# Reshaping a minibinder against a bacterial LytTR-type domain

The target was a bacterial protein containing an HTH LytTR-type domain, and the binder was a helical miniprotein of 66 residues.

Target sequence: MARLLAPASTAPAAPPLRWIRASSGELTHQVPVDQVLYFQADDKYTVVRTAQAEHLIRTPILELAAQLDPQQFQQVHRSTLVNLAALAGTRRDEASRLWLRLHGVAQELPVSRAYVHLFRAM

Starting binder: HYSEEMKRRIEQMLSILERSPFTKEEREEFERLLEKYKNAEPEDQDEFFMQMVAVLRANRQRQAQQ

Predicted complex (target, then binder):
């Protein structure tokens, strides 16, 4: 049993995205991934929210989820990826829907049913 | 049920399927999941979405080994 512990058969993971390139007209902004509080689909664009601004990109949430570090960004809705470092808390409303509160922004983010188990009480 | 939001999401998934350098197995699995997503109740769609993300991650990891 040479190496049952040898996930050594596991190759190194592809490096996660470090930067988001967001175009605005003819300008391209290079947004460090660490500054992103959340990504959220809005119509045909994905909103990239930082503490200072919202940027728009065309990359779908599904592709971003595959390219970001899952220990840094957690999908909480088919439309939403959240930076775990930005989490300030959670809240349940009167219908028992789960909402995420974030540091630095007032907007709360809904958690869909498939992801609620990730935020169970400690 | 195909709202404008849903149609756009399906279109994005089809574009990903078309452009991604999937193996035959990855492509077949992504196609299967997309069909399930399209036919699922809204409350079940997120699970199929998550599984499609897993296929993309596996593809990305495989390519990094090459």
């Amino acid at each position: 049993m040479a190496r049952l512990l040898a996930p050594a058969s596991t190759a190194p993971a592809a490096p996660p995205l470090r930067w988001i390139r967001a175009s605005s007209g003819e300008l391209t902004h290079q947004v460090p991934v660490d500054q992103v509080l959340y990504f959220q689909a809005d119509d045909k664009y994905t909103v990239v929210r930082t503490a200072q601004a919202e940027h728009l990109i065309r990359t779908p949430i599904l592709e971003l989820a595959a390219q970001l570090d899952p220990q840094q960004f957690q999908q909480v809705h088919r439309s939403t990826l959240v930076n775990l470092a930005a989490l300030a808390g959670t809240r349940r409303d009167e219908a028992s829907r789960l909402w995420l509160r974030l540091h630095g922004v007032a907007q709360e983010l809904p958690v869909s049913r498939a992801y609620v188990h990730l935020f169970r009480a400690m | 049920h195909y709202s404008e939001e849903m149609k756009r999401r399906i279109e994005q998934m089809l574009s990903i399927l078309e452009r991604s350098p999937f193996t035959k197995e990855e492509r077949e699995e992504f196609e299967r999941l997309l069909e399930k997503y399209k036919n699922a109740e809204p409350e079940d769609q997120d699970e199929f979405f998550m599984q499609m993300v897993a296929v993309l991650r596996a593809n990305r990891q495989r390519q990094a080994q090459q």

The site centred on the target helix running through I61 to Q67, with the loop from A11 to L17 at one end. Around it lay D43, K44, Q75, R78 and the stretch from S112 to Y115. The binder met this surface mainly with its first and third helices.

All structures and outcomes here were computed rather than measured, and the predictions may be mistaken. Each variant was built on the best design so far, called the working design, and compared with it.

## M50→Y and R57→H

In the binder's third helix, M50 rested on target Y115, while R57 hydrogen-bonded to the backbone of target A65 and lay against A66 and P70. Predicted binding was far weaker than for the working design. The variant could not be placed reliably, but histidine may be too short to reach that backbone.

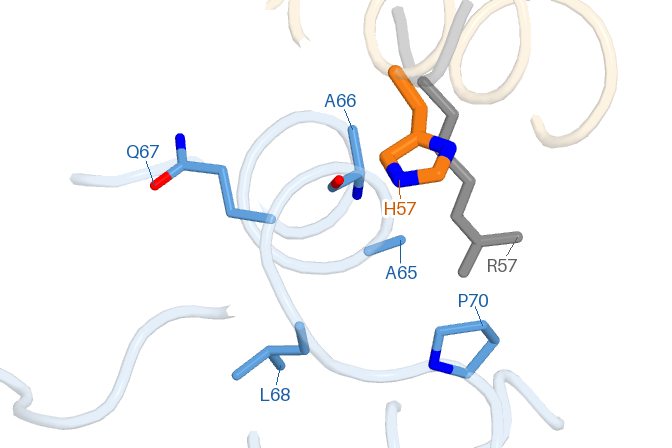
R57→H near target A65, A66 and P70, overlaid on the earlier pose, with the old side chain gray, the new one orange and target residues blue. Throughout, dashed lines are the polar contacts of just the one model drawn; the text counts only contacts that most of the models share.

## R8→P and R60→A

Binder R8 formed a salt bridge with target D43 and touched K44; binder R60 contacted target A14, Q67 and the P15 backbone. The changes badly hurt predicted binding, and the pose became uncertain. Proline probably strained the first helix, and alanine has no side-chain hydrogen-bond donor.

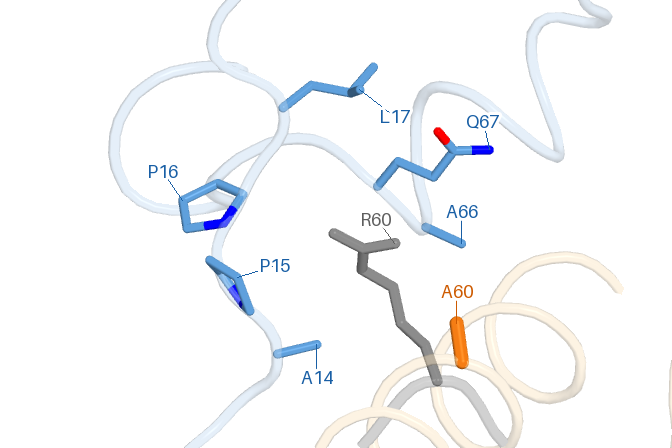
R60→A near target A14, P15 and Q67, overlaid on the earlier pose.

## E43→G and R57→K

Binder E43 grazed target R113, and binder R57 bonded to the target's A65 backbone. Versus the working design, this variant was predicted to bind far worse, without a dependable pose. Lysine keeps the charge but lacks arginine's flat array of donors, and glycine may have loosened the helix.

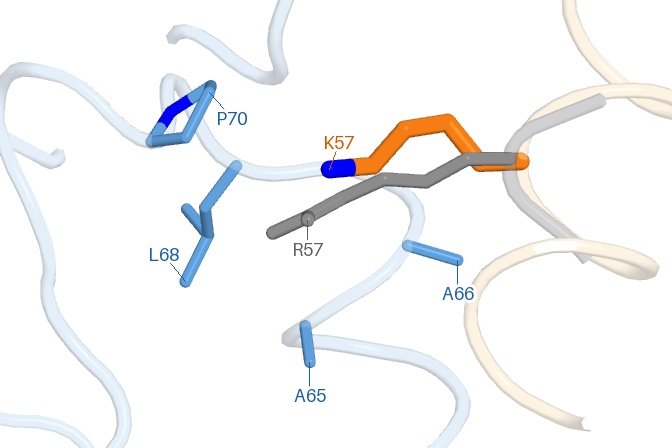
R57→K with target A65, A66, L68 and P70.

## D46→N and A64→T

Binder D46 paired with target R78, hydrogen-bonded to S112 and touched A114 and Y115; binder A64 sat against target A14. The changes were computed to be strongly unfavorable. No clear arrangement emerged, though losing the negative charge beside target R78 is a plausible cause.

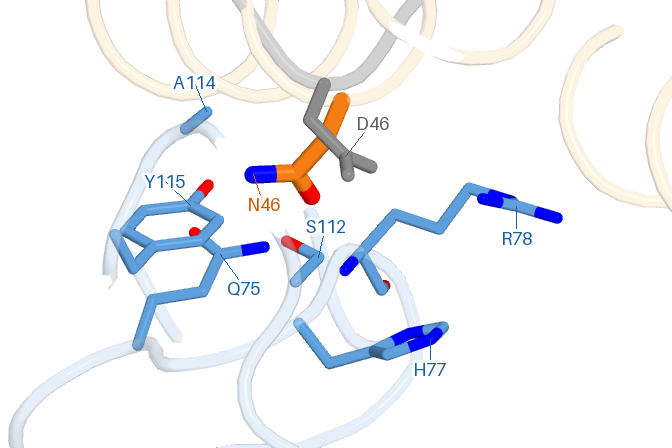
D46→N near target R78, S112 and Y115, overlaid on the earlier pose.

## Q12→N and M52→N

Binder Q12 lay against target P60, and binder M52 against target L62. With both replaced, the modelled association seemed to deteriorate sharply, leaving the pose unresolved. A polar amide at binder position 52 may be a poor neighbour for leucine.

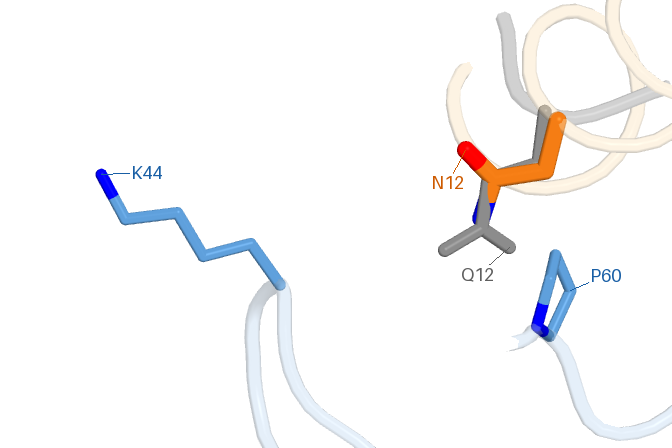
Q12→N near target K44 and P60, overlaid on the earlier pose.

## P42→D and Q61→N

Near opposite ends of the binder's third helix, P42 had no consistent partner and Q61 touched target A13. The prediction was that these changes likely favored complex formation, and the variant became the working design.

Binder D42 made a salt bridge with target R78. Binder N61 kept its contact with target A13 and added a hydrogen bond to the A14 backbone, although binder M13 left target L62. Either new polar link could explain the gain: a carboxylate complements arginine, and a short amide can hold an exposed loop backbone.

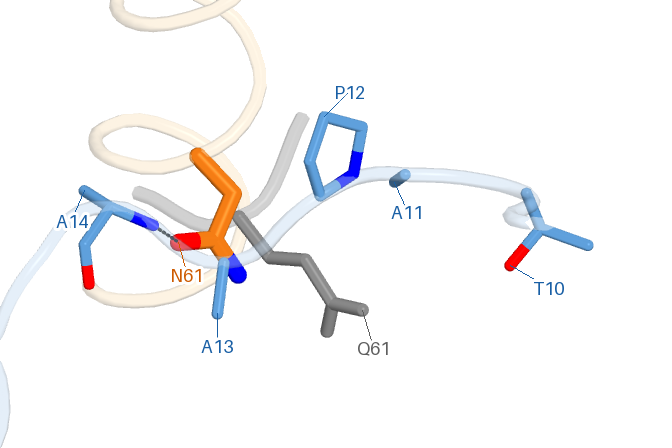
Q61→N beside the target loop from T10 to A14.

## Q45→V and F49→Y

Binder Q45 brushed target R78, while binder F49 nestled among target I61, L62 and Q75. Predicted binding was much weaker than for the working design, with no trustworthy pose. Tyrosine's hydroxyl may have been hard to accommodate in this largely nonpolar spot, and valine is a poorer helix former than glutamine.

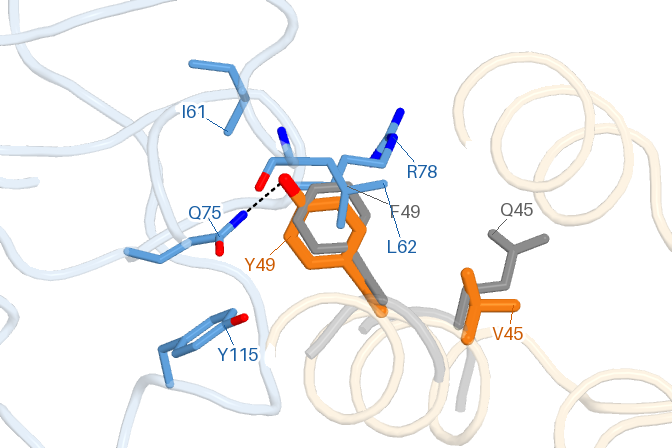
F49→Y and Q45→V with target I61, L62, Q75 and R78.

## E43→R and M52→F

In the working design, binder E43 now formed a salt bridge with target R113, and binder M52 only skimmed target L62. The changes hurt predicted binding. Binder F52 settled against target L62, but binder F30 lost its contact there, and binder R43 found no stable partner. The charge reversal probably cost more than the ring returned.

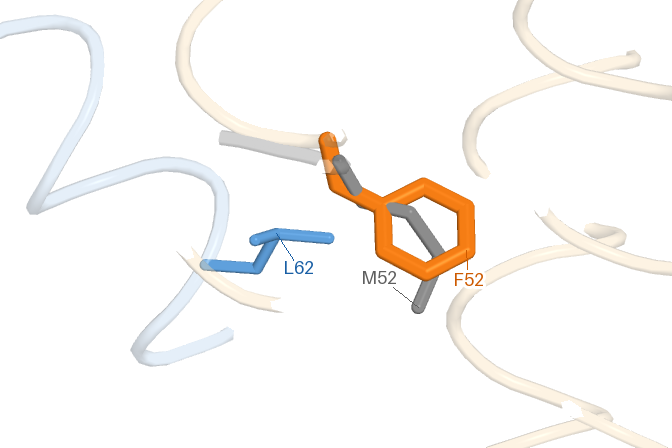
M52→F with target L62.

## D42→Y and F49→I

Binder D42 paired with target R78, and binder F49 contacted target I61, L62 and Q75. Versus the working design, the variant was expected to bind much worse, and its placement was unclear. Tyrosine cannot supply the salt bridge, and branched isoleucine may not fill the ring's space.

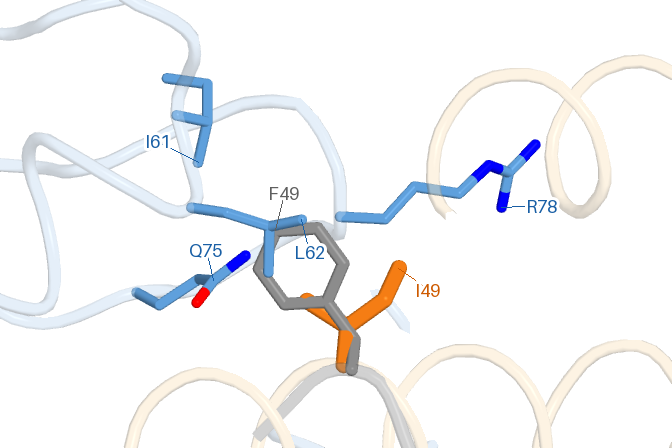
F49→I with target I61, L62, Q75 and R78.

## V53→T and R57→L

Binder V53 sat on target L62, A65 and A66, while binder R57 now bonded to the backbones of both target A65 and L68. The changes were predicted to be highly unfavorable and gave no settled pose. Threonine would bring a hydroxyl to a greasy surface, and leucine's side chain cannot donate hydrogen bonds.

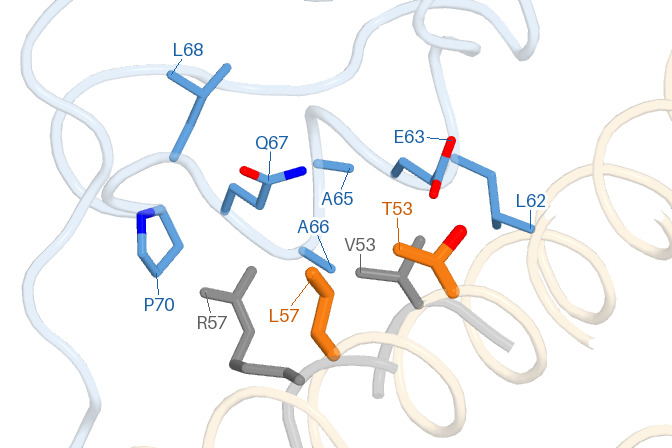
R57→L and V53→T near target L62, A65, A66 and L68, overlaid on the earlier pose.

## D46→F and M50→Q

Binder D46 linked target R78 and S112, and binder M50 lightly touched target Q75 and Y115. Here the modelled association seemed to deteriorate greatly, and no pose was convincing. A bulky, uncharged ring probably suited this polar junction poorly.

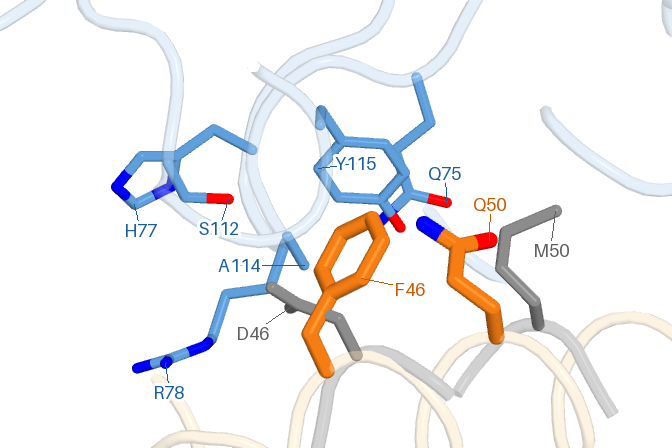
D46→F and M50→Q near target R78, S112 and Y115, overlaid on the earlier pose.

## Y37→E and R60→F

Y37, in the binder's second helix, grazed target R78; binder R60 bonded to the backbones of target A14 and P15 and touched Q67. The changes were predicted to strongly disfavor complex formation.

Binder E37 still only grazed target R78, and binder F60 lay against target A66 and Q67 without the loop bonds. Binder D46 gained a bond to the target's R78 backbone but left A114, and binder R57 left target P70. Releasing the loop seems the likeliest cost.

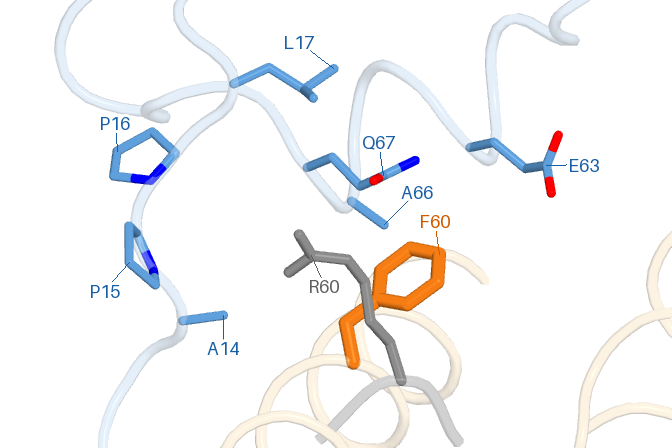
R60→F with target A14, P15, A66 and Q67.

## R8→M and R57→F

Binder R8 paired with target D43, and binder R57 held the target backbone at A65 and L68. Computed binding was far weaker than for the working design, with the pose in doubt. Neither nonpolar replacement could reproduce those polar interactions.

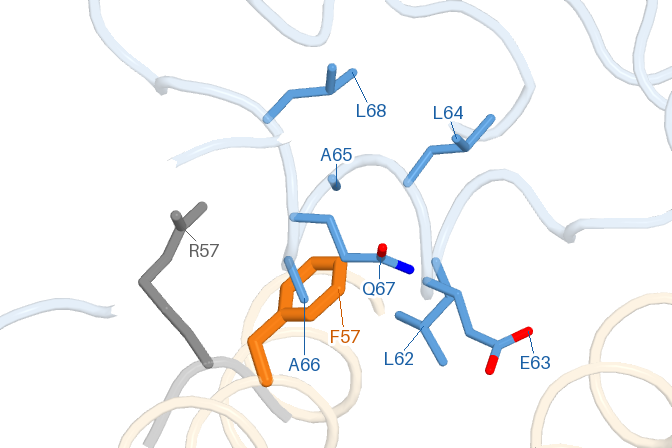
R57→F near target A65, A66 and L68, overlaid on the earlier pose.

## Y37→F and E43→K

Binder Y37 made glancing contact with target R78, and binder E43 paired with target R113. The changes severely hurt predicted binding. The complex could not be modelled with confidence, but lysine facing arginine would plausibly turn attraction into repulsion.

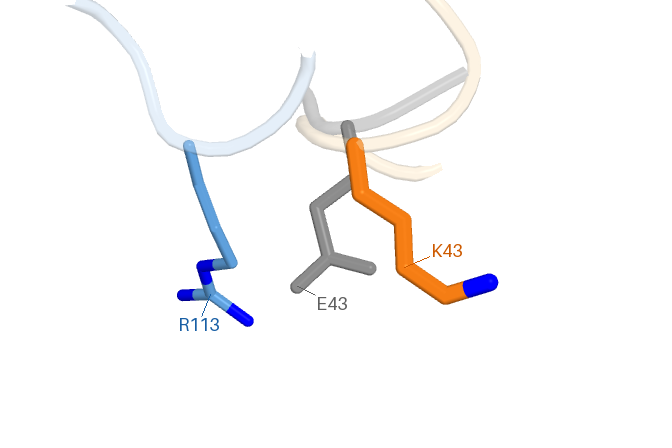
E43→K near target R113, overlaid on the earlier pose.

## R8→K and D46→W

Binder R8 and D46 formed salt bridges with target D43 and R78, respectively. Versus the working design, this variant was predicted to bind far worse and lacked a reliable pose. Lysine preserves its charge, so large, neutral tryptophan is the more obvious suspect.

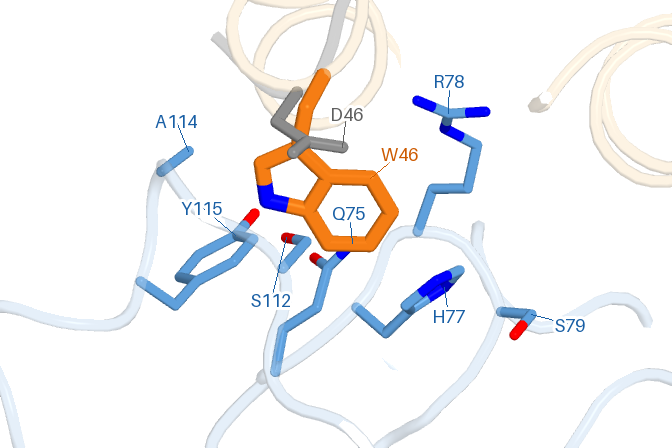
D46→W near target R78, S112 and Y115, overlaid on the earlier pose.

## E43→T and R60→V

Binder E43 paired with target R113, and binder R60 gripped the target's A14 and P15 backbone. The changes were modelled as very unfavorable. Binder T43 and V60 only brushed target R113 and A14, respectively. Losing a salt bridge and the loop bonds together probably explains the drop.

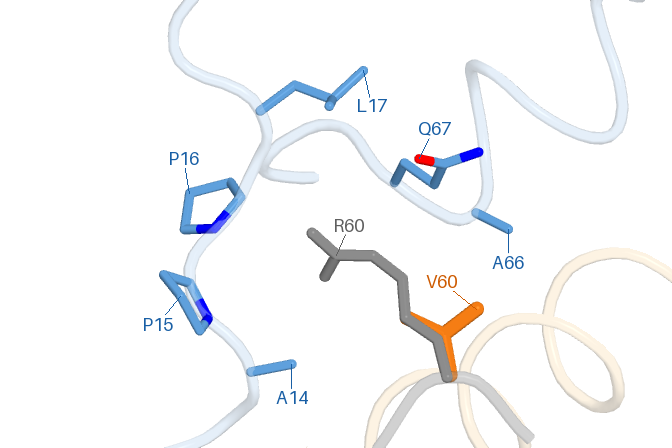
R60→V with target A14, P15 and Q67.

## E4→K and Q12→N

In the binder's first helix, E4 had no lasting target contact and Q12 lay against target P60. With these changes, the predicted association seemed to improve, and the variant became the working design.

Binder K4 lightly touched target D43, and binder N12 stayed on target P60. Binder M13 regained target L62 while binder F30 lost it. Swapping a negative charge for a positive one near an aspartate may have helped, though the contacts do not settle it. Since Q12→N was tolerated here, M52→N looks the likelier cause of their earlier joint loss.

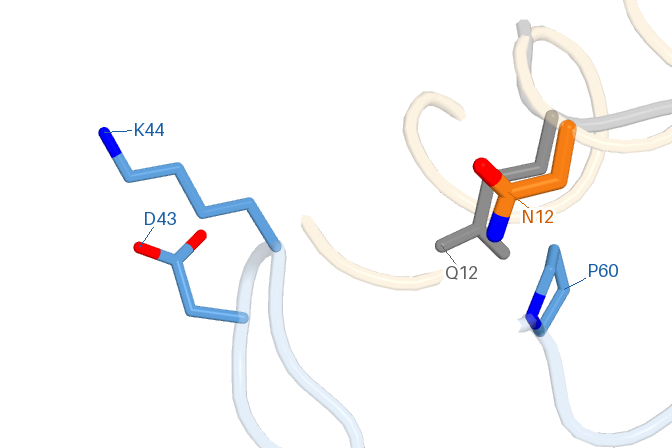
Q12→N with target D43, K44 and P60.

## What the target wants from a binder

The best design carried E4→K, Q12→N, P42→D and Q61→N. It was predicted to bind far better than the starting design, with a confidently modelled interface.

Final binder: HYSKEMKRRIENMLSILERSPFTKEEREEFERLLEKYKNAEDEDQDEFFMQMVAVLRANRNRQAQQ

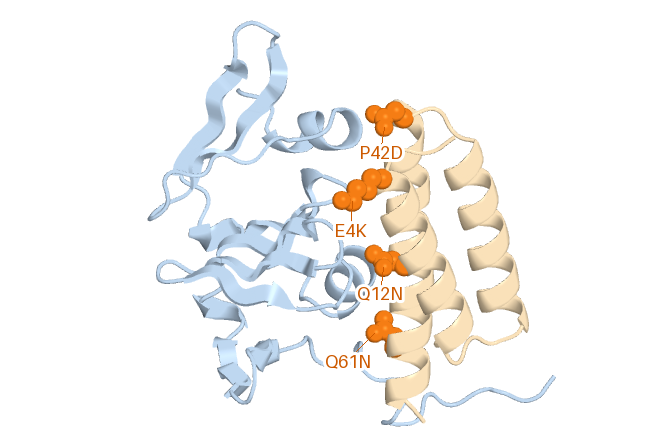
The final complex, with the target pale blue, the binder pale orange and the changed side chains as orange spheres.

Every variant carried two changes, so individual preferences remain inferences. The predictions favor a nonpolar centre, with binder M13, I16, F49, V53 and L56 around target L62 and binder M50 on target Y115.

Around that centre they favor matched charges: binder D42 and D46 for target R78, binder E43 for target R113, and binder R8 and R19 for target D43 and E63. Exposed target backbone appears to want hydrogen bonds, from binder R57 at target A65 and L68 and from binder R60 and N61 at the loop around target A14.

The predictions argue against replacing binder R57 or R60, removing the acid at binder position 43 or 46, altering the F49 ring, or making positions 52 and 53 polar. Both gains came from pairs of changes toward the edges of the interface that left these residues intact.